# A nanobody against an Escherichia coli FHIPEP family protein

The starting design was this nanobody (VHH): EVQLVESGGGVVQPGGSLRLSCVASRIGYRLRTVAWYRQTPGNQRDWLATIFPAGSTIYADSVKGRFTVSRDNAKNTVYLQMNSLRPEDTALYYCRDNSDLYWGQGTLVTVSS

Its target was an Escherichia coli FHIPEP family protein: MKYPDLLKEILRYITVQRISEVIQRLILERISVRNMRLVMEALALWSPREKDIITLVEHVRGALGRYICHKFSYSGEIKAIVISPEIEDRIRDGVRPTAGGTFLNLDASEAEMILDNFKLALSGINIPIKDIILLGSVDIRRFIKKLIESSYRDLEVLSYGELTENVPVNILKTI

The two are predicted to dock like this:
């Protein structure tokens, strides 16, 4: 599909303003949009089924998986701390929809317990934090990033949807 | 719309083995990160294992050493090999696409003494 026809298809389901919001969120997380064709193809695929802008961004990130995996690999592999389903469910239980959007609202003791698990896992690893990623579910990836960003600004979070068969995952720990 | 399809469930005696398979319903849909779950009546689905697109795996402690998840990317298929089965493994087994969050319908495994 040629680029003008692709844009026409996307605009049947999503406004120019919302396309701009997707691109802005990618750029804010330092995800390159130089391959705009892939971004627009993902928008054409997902916009009919996904109206939530946050979830749509996660799908677009998945379409950029080759770029993302290459960007966050070190020595030919992604070095990952995997978040267990149990911890993910605790985070998921703290996600609250509001009129202003969806937010993570964990009580302080729950958040501290989860952050202590990250701290313990990281203390046992002799790899620079910038060369490690956290790996979690697509639906909570950005909430995981929000939870850790004050303590671990340089620790990147990828989702399962961004992994490709071209880059192996070296699982350092599960928390 | 994509749906995952499990197969290979059945009735087996304790100590036996079964191999479950997971495929996508839609031709051309590539499985990426896939996980296996099981569910007994009245309980939440329990996570068992996850396999990543390049083949790395993680397991729940309850099945480590007995269950092996594997994949054949050329066939676009994920497998769960279950060995040394116990009556406690009786459940409905699901695969889930953890990349795009699609579920399967489940396949029943019954381990009867």
């Amino acid at each position: 599909m040629k680029y003008p026809d692709l844009l026409k298809e996307i605009l049947r389901y999503i406004t120019v303003q919302r396309i701009s919001e997707v691109i802005q969120r990618l750029i804010l997380e330092r995800i390159s949009v130089r391959n705009m064709r892939l971004v627009m193809e993902a928008l054409a695929l997902w916009s009919p089924r996904e109206k939530d802008i946050i979830t749509l961004v996660e799908h677009v990130r998945g379409a950029l998986g080759r770029y993302i995996c290459h960007k966050f690999s070190y020595s030919g592999e992604i070095k990952a701390i995997v978040i267990s389903p149990e911890i993910e469910d605790r985070i998921r239980d703290g996600v609250r929809p509001t009129a202003g959007g969806t937010f993570l609202n964990l009580d302080a003791s729950e958040a501290e317990m989860i952050l202590d698990n990250f701290k313990l896992a990281l203390s046992g690893i002799n790899i620079p934090i910038k060369d490690i990623i956290l790996l979690g579910s697509v639906d909570i990836r950005r909430f995981i990033k929000k939870l850790i960003e004050s303590s671990y600004r340089d620790l990147e979070v990828l989702s399962y949807g961004e992994l490709t068969e071209n880059v192996p995952v070296n699982i350092l720990k599960t928390i | 719309e994509v749906q995952l399809v499990e197969s290979g469930g059945g009735v087996v005696q304790p100590g036996g083995s079964l191999r479950l398979s997971c495929v996508a319903s839609r031709i051309g849909y590539r499985l990426r990160t896939v996980a296996w779950y099981r569910q007994t009546p009245g309980n939440q689905r329990d996570w068992l294992a996850t396999i990543f697109p390049a083949g790395s795996t993680i397991y729940a402690d309850s099945v480590k050493g007995r269950f092996t998840v594997s994949r054949d990317n050329a066939k676009n298929t994920v497998y769960l090999q279950m060995n040394s089965l116990r009556p406690e493994d009786t459940a409905l087994y699901y695969c889930r696409d953890n990349s795009d969050l699609y579920w399967g319908q489940g396949t029943l495994v019954t381990v009867s003494s």

Every structure and binding effect described here was computed, not measured. Numbering is sequential along each chain and follows no antibody scheme.

The binder's CDR2 loop lay along target residues Leu163 to Ile171, with binder Phe52 also reaching target Leu135 and Tyr160. CDR1 and CDR3 converged on target Tyr160 and Gly161, forming hydrogen bonds to their backbone. From the framework, Trp47 rested on target Pro85 and Asn73 hydrogen-bonded to target Glu165. Each round made its swaps in the incumbent, the best binder design so far.

## Round 1: alanine 54 to isoleucine

The takeaway for alanine 54 to isoleucine was that predicted binding deteriorated sharply. Ala54, in CDR2, had nestled against target loop residues Glu165 and Pro168. The variant could not be placed reliably, perhaps because a bulky, branched side chain did not fit there.

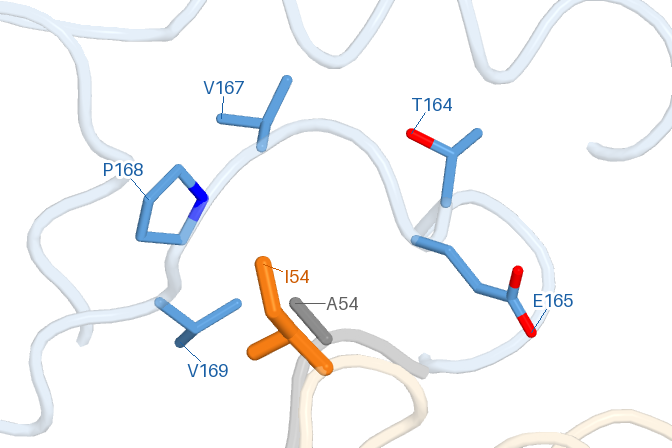
Alanine 54 (gray) to isoleucine (orange), with target Glu165, Val167 and Pro168 in blue. Here and below, any dashes link polar atoms that lie close in one sampled model; the text counts only contacts that most of the models share.

## Round 2: serine 99 to glycine

In the model, serine 99 to glycine appeared to boost binding, and the variant became the incumbent. This CDR3 serine had hydrogen-bonded to the backbone of target Tyr160, whereas glycine only grazed target Val138, Tyr160 and Gly161. Less bulk or greater backbone freedom may have outweighed the lost bond.

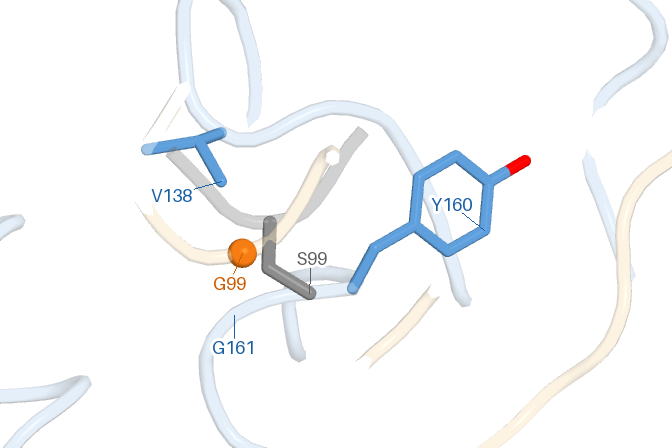
Serine 99 to glycine, near target Val138, Tyr160 and Gly161.

## Round 3: alanine 54 to histidine

Computed binding strength for the alanine 54 to histidine variant seemed lower than for the incumbent. Histidine kept the contacts with target Glu165 and Pro168 and added Val167, possibly crowding that loop. Binder Arg26 also came near target Arg49, bringing two positive charges together.

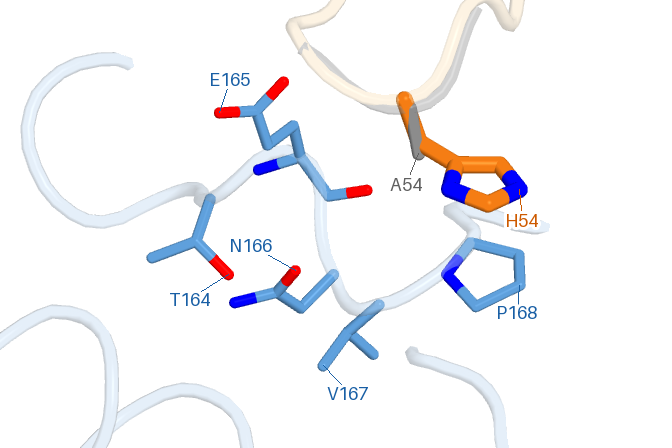
Alanine 54 to histidine, beside target Glu165, Val167 and Pro168.

## Round 4: phenylalanine 52 to tyrosine

When phenylalanine 52 to tyrosine was introduced into the incumbent, modelled binding declined steeply. Both rings reached from CDR2 to target Leu135, Tyr160, Leu163, Val169 and Ile171, so the contacts did not explain the drop. Burying a hydroxyl in this hydrophobic patch may have been costly.

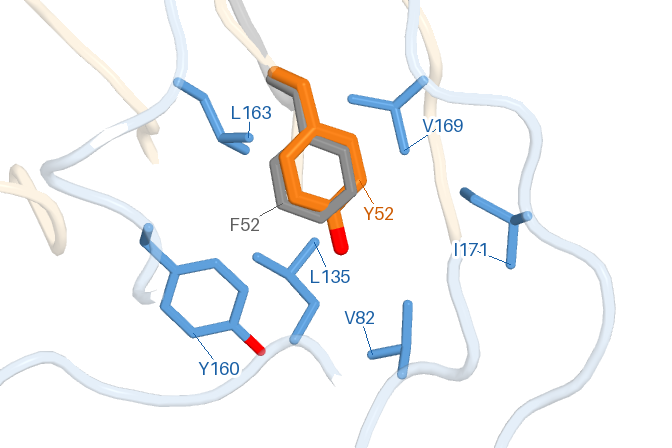
Phenylalanine 52 to tyrosine, among target Leu135, Tyr160, Leu163, Val169 and Ile171.

## Round 5: aspartate 100 to methionine

Against the incumbent, aspartate 100 to methionine was predicted to make a poorer binder. Either CDR3 side chain leaned on Trp46 in a target helix, but the variant brought binder Arg26 close to target Arg49. That repulsion, or the loss of negative charge, may have contributed.

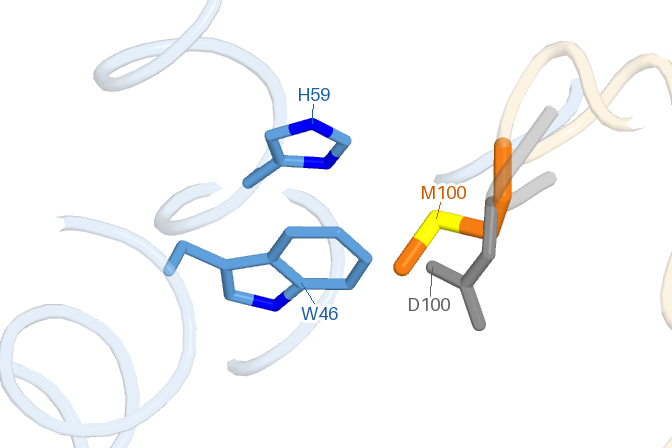
Aspartate 100 to methionine, with target Trp46 and His59.

## Round 6: glycine 99 to asparagine

For the glycine 99 to asparagine variant, predicted affinity fell greatly. Glycine had skimmed target Val138, Tyr160 and Gly161, but with asparagine no dependable binding arrangement emerged. Together with the serine result, this suggested little room for a side chain.

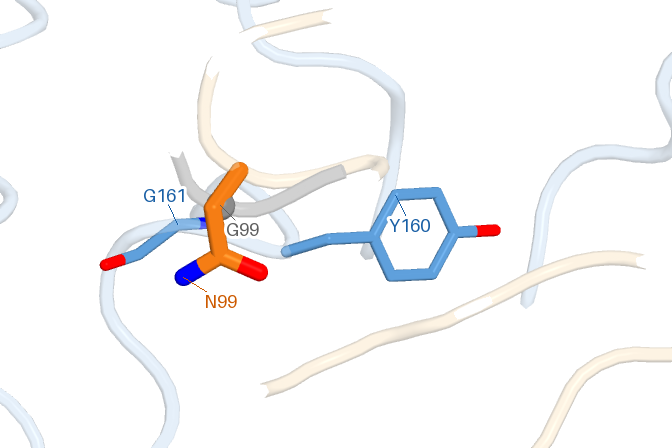
Glycine 99 to asparagine, next to target Tyr160 and Gly161.

## Round 7: proline 53 to histidine

The verdict on proline 53 to histidine was that computed binding deteriorated severely. The CDR2 proline had sat against target Leu163, Thr164 and Glu165; histidine instead hydrogen-bonded to target Asn166. Binder Leu101 picked up target Asp139, but binder Arg32 and Thr33 each lost a hydrogen bond to the target backbone, and binder Ala54 left target Glu165. Proline's rigid ring may have helped seat the whole interface.

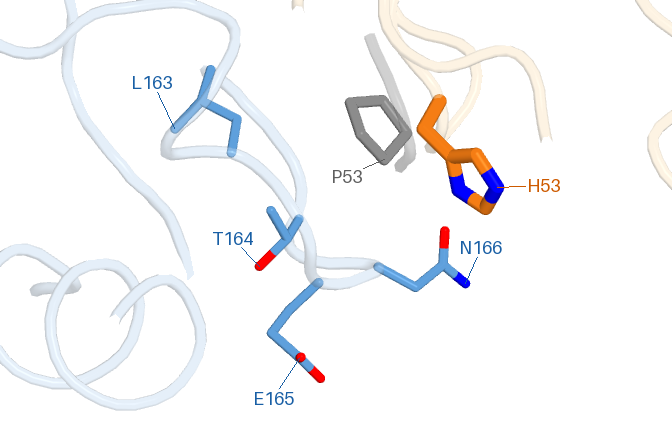
Proline 53 to histidine, along target Leu163 to Asn166.

## Round 8: phenylalanine 52 to asparagine

By the calculation, phenylalanine 52 to asparagine appeared to compromise binding badly. The ring had covered the patch around target Leu135, Leu163 and Ile171, and without it the binder's position was uncertain. A short polar amide was probably a poor partner for those hydrophobic side chains.

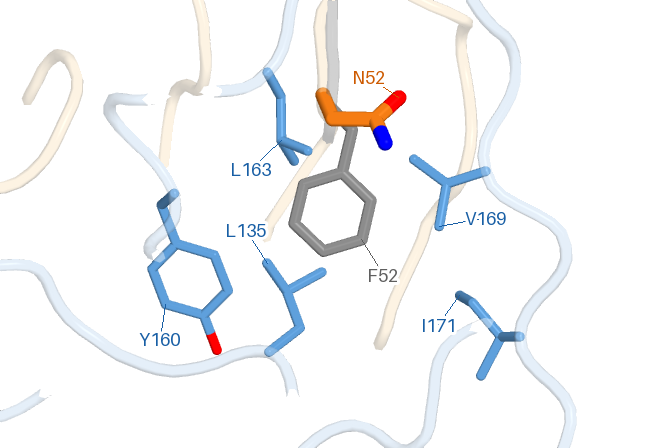
Phenylalanine 52 to asparagine, overlaid on the earlier design's pose, with target Leu135, Leu163 and Ile171.

## Round 9: asparagine 98 to glutamate

Predicted binding strength for the asparagine 98 to glutamate variant seemed higher than for the incumbent, so the swap was carried forward alongside Gly99. The CDR3 asparagine had only brushed target Val138, Tyr160 and Gly161. Glutamate settled against Tyr160, plausibly because its extra methylene gave it the reach.

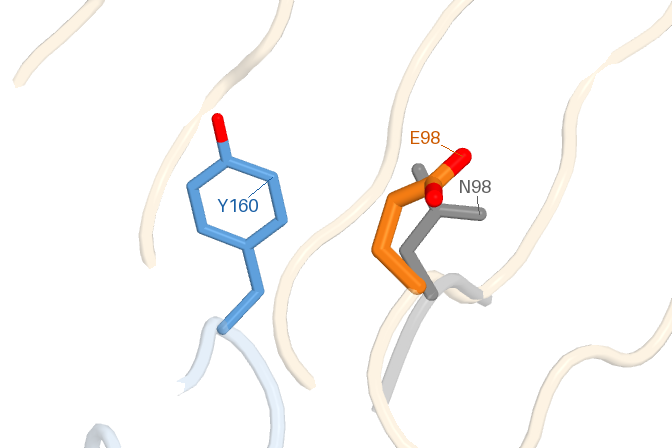
Asparagine 98 to glutamate, beside target Tyr160.

## Round 10: aspartate 100 to glutamate

When aspartate 100 to glutamate was made in the incumbent, predicted binding declined. The charge and the contact with target Trp46 remained, while binder Arg32 stopped resting on target Gly62 and gained a hydrogen bond to the backbone of target Leu163. These shifts offered no clear explanation, though the glutamate and methionine results both pointed toward a shorter side chain.

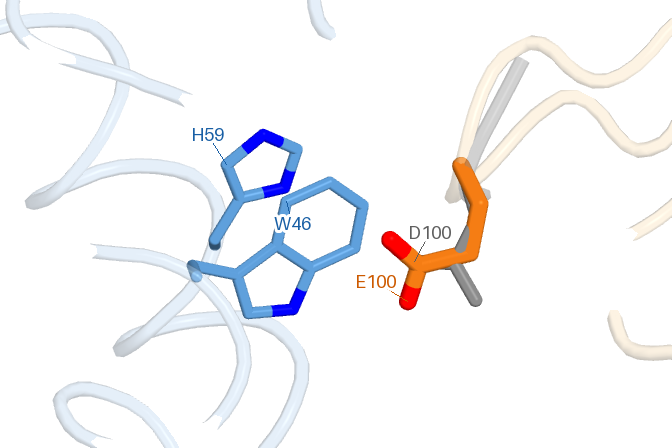
Aspartate 100 to glutamate, near target Trp46 and His59.

## Round 11: arginine 32 to threonine

Compared with the incumbent, arginine 32 to threonine was predicted to make a much poorer binder. The CDR1 arginine had bridged target Gly62 and Gly161, lying against both and hydrogen-bonding to their backbones. Threonine, presumably too short for that job, scarcely reached target Thr164. Binder Asp100 also lost target Trp46, although binder Leu101 gained target Val138.

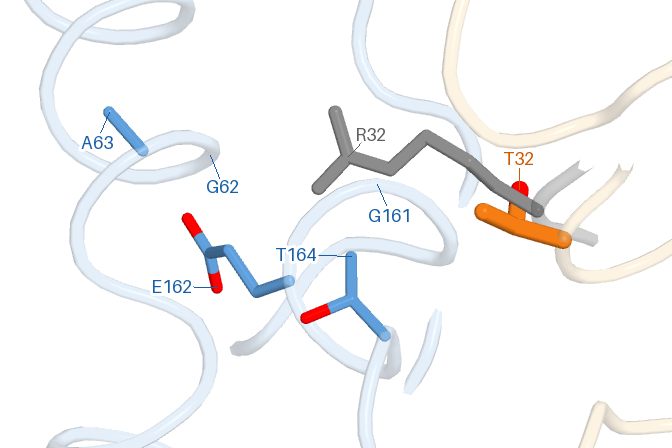
Arginine 32 to threonine, with target Gly62, Gly161 and Thr164.

## Round 12: alanine 54 to leucine

For the alanine 54 to leucine variant, modelled affinity dropped sharply. Leucine added target Val167 to alanine's contacts, but binder Thr33 lost its hydrogen bond to target Tyr160, and binder Arg32 and Ser56 lost their packing against target Gly62 and Val169, respectively. Extra bulk again seemed to disturb the fit.

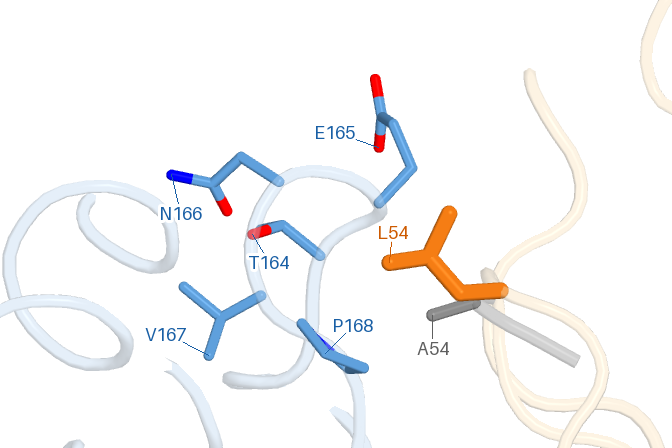
Alanine 54 to leucine, beside target Glu165, Val167 and Pro168.

## Round 13: glycine 99 to asparagine, alongside Glu98

The upshot of glycine 99 to asparagine, now with binder Glu98 present, was a large deterioration in predicted binding. Where glycine had made only glancing contact, asparagine pressed on target Gly161 and hydrogen-bonded to its backbone. Binder Ile58 gained target Val82, but binder Arg32 lost its hold on target Gly62, suggesting that the added side chain displaced a more useful interaction.

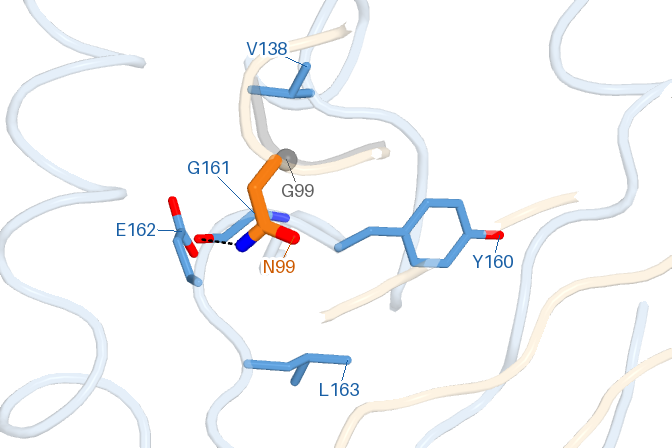
Glycine 99 to asparagine, near target Val138, Tyr160 and Gly161.

## Round 14: glycine 99 to glutamine

As modelled, glycine 99 to glutamine appeared to weaken binding greatly. Glycine's light touch on target Val138 and Gly161 gave way to a complex too uncertain to interpret. The result was consistent with a tight space at this position.

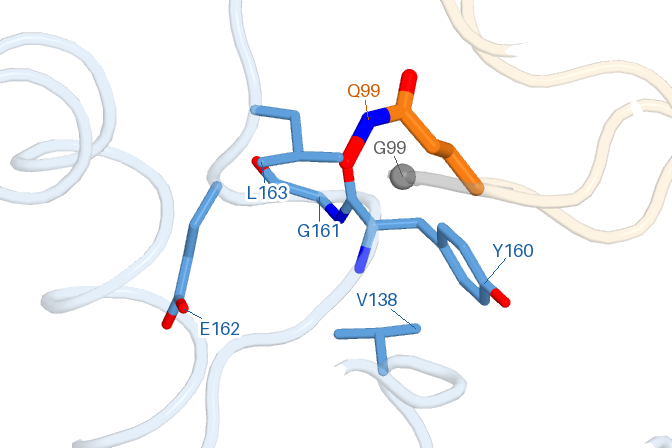
Glycine 99 to glutamine, with target Val138, Tyr160 and Gly161.

## Round 15: threonine 33 to serine and phenylalanine 52 to leucine

With threonine 33 to serine and phenylalanine 52 to leucine, computed binding strength seemed higher than for the incumbent, and both swaps were kept. In CDR1, serine preserved threonine's packing and backbone hydrogen bond with target Tyr160. Leucine retained target Tyr160, Leu163 and Val169 but gave up Leu135 and Ile171.

Binder Ser56 shifted its packing from target Val169 to Ile171, and binder Ile58 gained target Val82, while binder Arg32 and Ala54 eased off target Gly62 and Pro168, respectively. Smaller side chains of similar chemistry may have let the loops resettle, but neither swap could be credited alone.

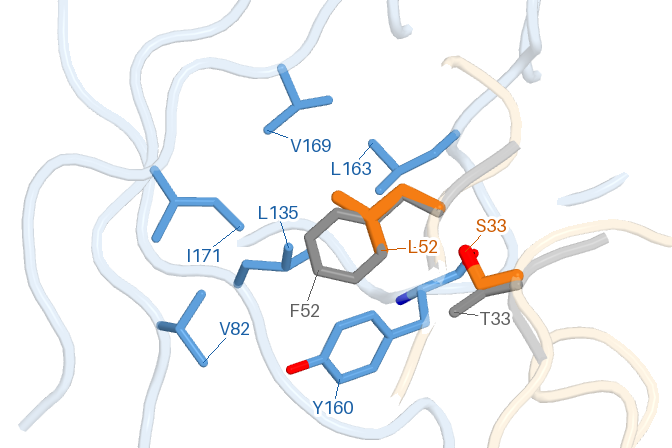
Phenylalanine 52 to leucine and threonine 33 to serine, with target Tyr160, Leu163 and Val169.

## Round 16: serine 33 to glutamate and glutamate 98 to aspartate

When serine 33 to glutamate and glutamate 98 to aspartate were introduced together, predicted binding declined steeply. Both original residues had touched target Tyr160, and the variant found no convincing placement. Added bulk and charge at binder position 33, shorter reach at 98, or both could have been responsible.

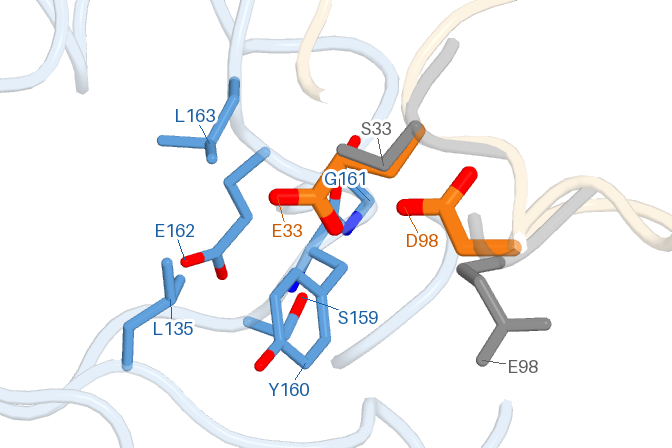
Serine 33 to glutamate and glutamate 98 to aspartate, overlaid on the earlier design's pose, near target Tyr160 and Gly161.

## Round 17: leucine 52 to arginine and glutamate 98 to tyrosine

Against the incumbent, leucine 52 to arginine with glutamate 98 to tyrosine was predicted to make a far poorer binder. Leucine had occupied the hydrophobic patch and glutamate had flanked target Tyr160; the new contacts could not be assigned reliably. A charge in that patch was a plausible cause, but its effect could not be separated from the tyrosine's.

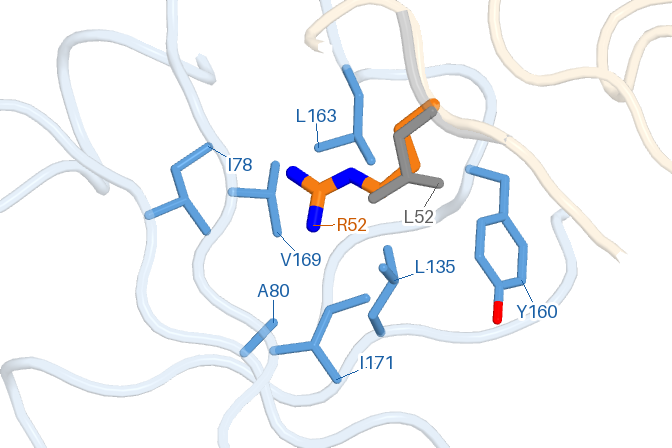
Leucine 52 to arginine, overlaid on the earlier design's pose, among target Tyr160, Leu163 and Val169.

## The resulting design

The best design came from round 15 and was predicted to bind far better than the start. It carried threonine 33 to serine, phenylalanine 52 to leucine, asparagine 98 to glutamate and serine 99 to glycine.

Its sequence was: EVQLVESGGGVVQPGGSLRLSCVASRIGYRLRSVAWYRQTPGNQRDWLATILPAGSTIYADSVKGRFTVSRDNAKNTVYLQMNSLRPEDTALYYCRDEGDLYWGQGTLVTVSS

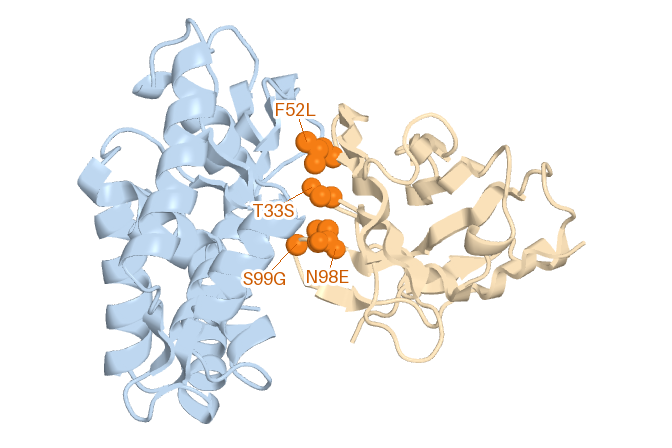
The whole final complex, with the target pale blue, the binder pale orange and side chains that differ from the start as orange spheres.

## What this target wants from a binder

The predictions favored a binder that surrounded target Tyr160, here with Ser33, Thr50, Leu52, Ile58 and Glu98, and hydrogen-bonded to the target backbone through a long Arg32 and small Ser33 and Ser56. Along target Leu163 to Val169, they preferred a nonpolar side chain at binder position 52, proline at 53 and a small alanine at 54. In CDR3 they favored glutamate at 98, glycine at 99 and a short aspartate at 100. Binder Tyr102 shared target Trp46 with that aspartate and hydrogen-bonded to target Arg49.

They disfavored polar groups at binder position 52, larger side chains at 54, 99 or 100, and the replacements tried for Arg32 and Pro53. Extra local contacts generally did not pay when they cost the hydrogen bonds between CDR1 and the target backbone.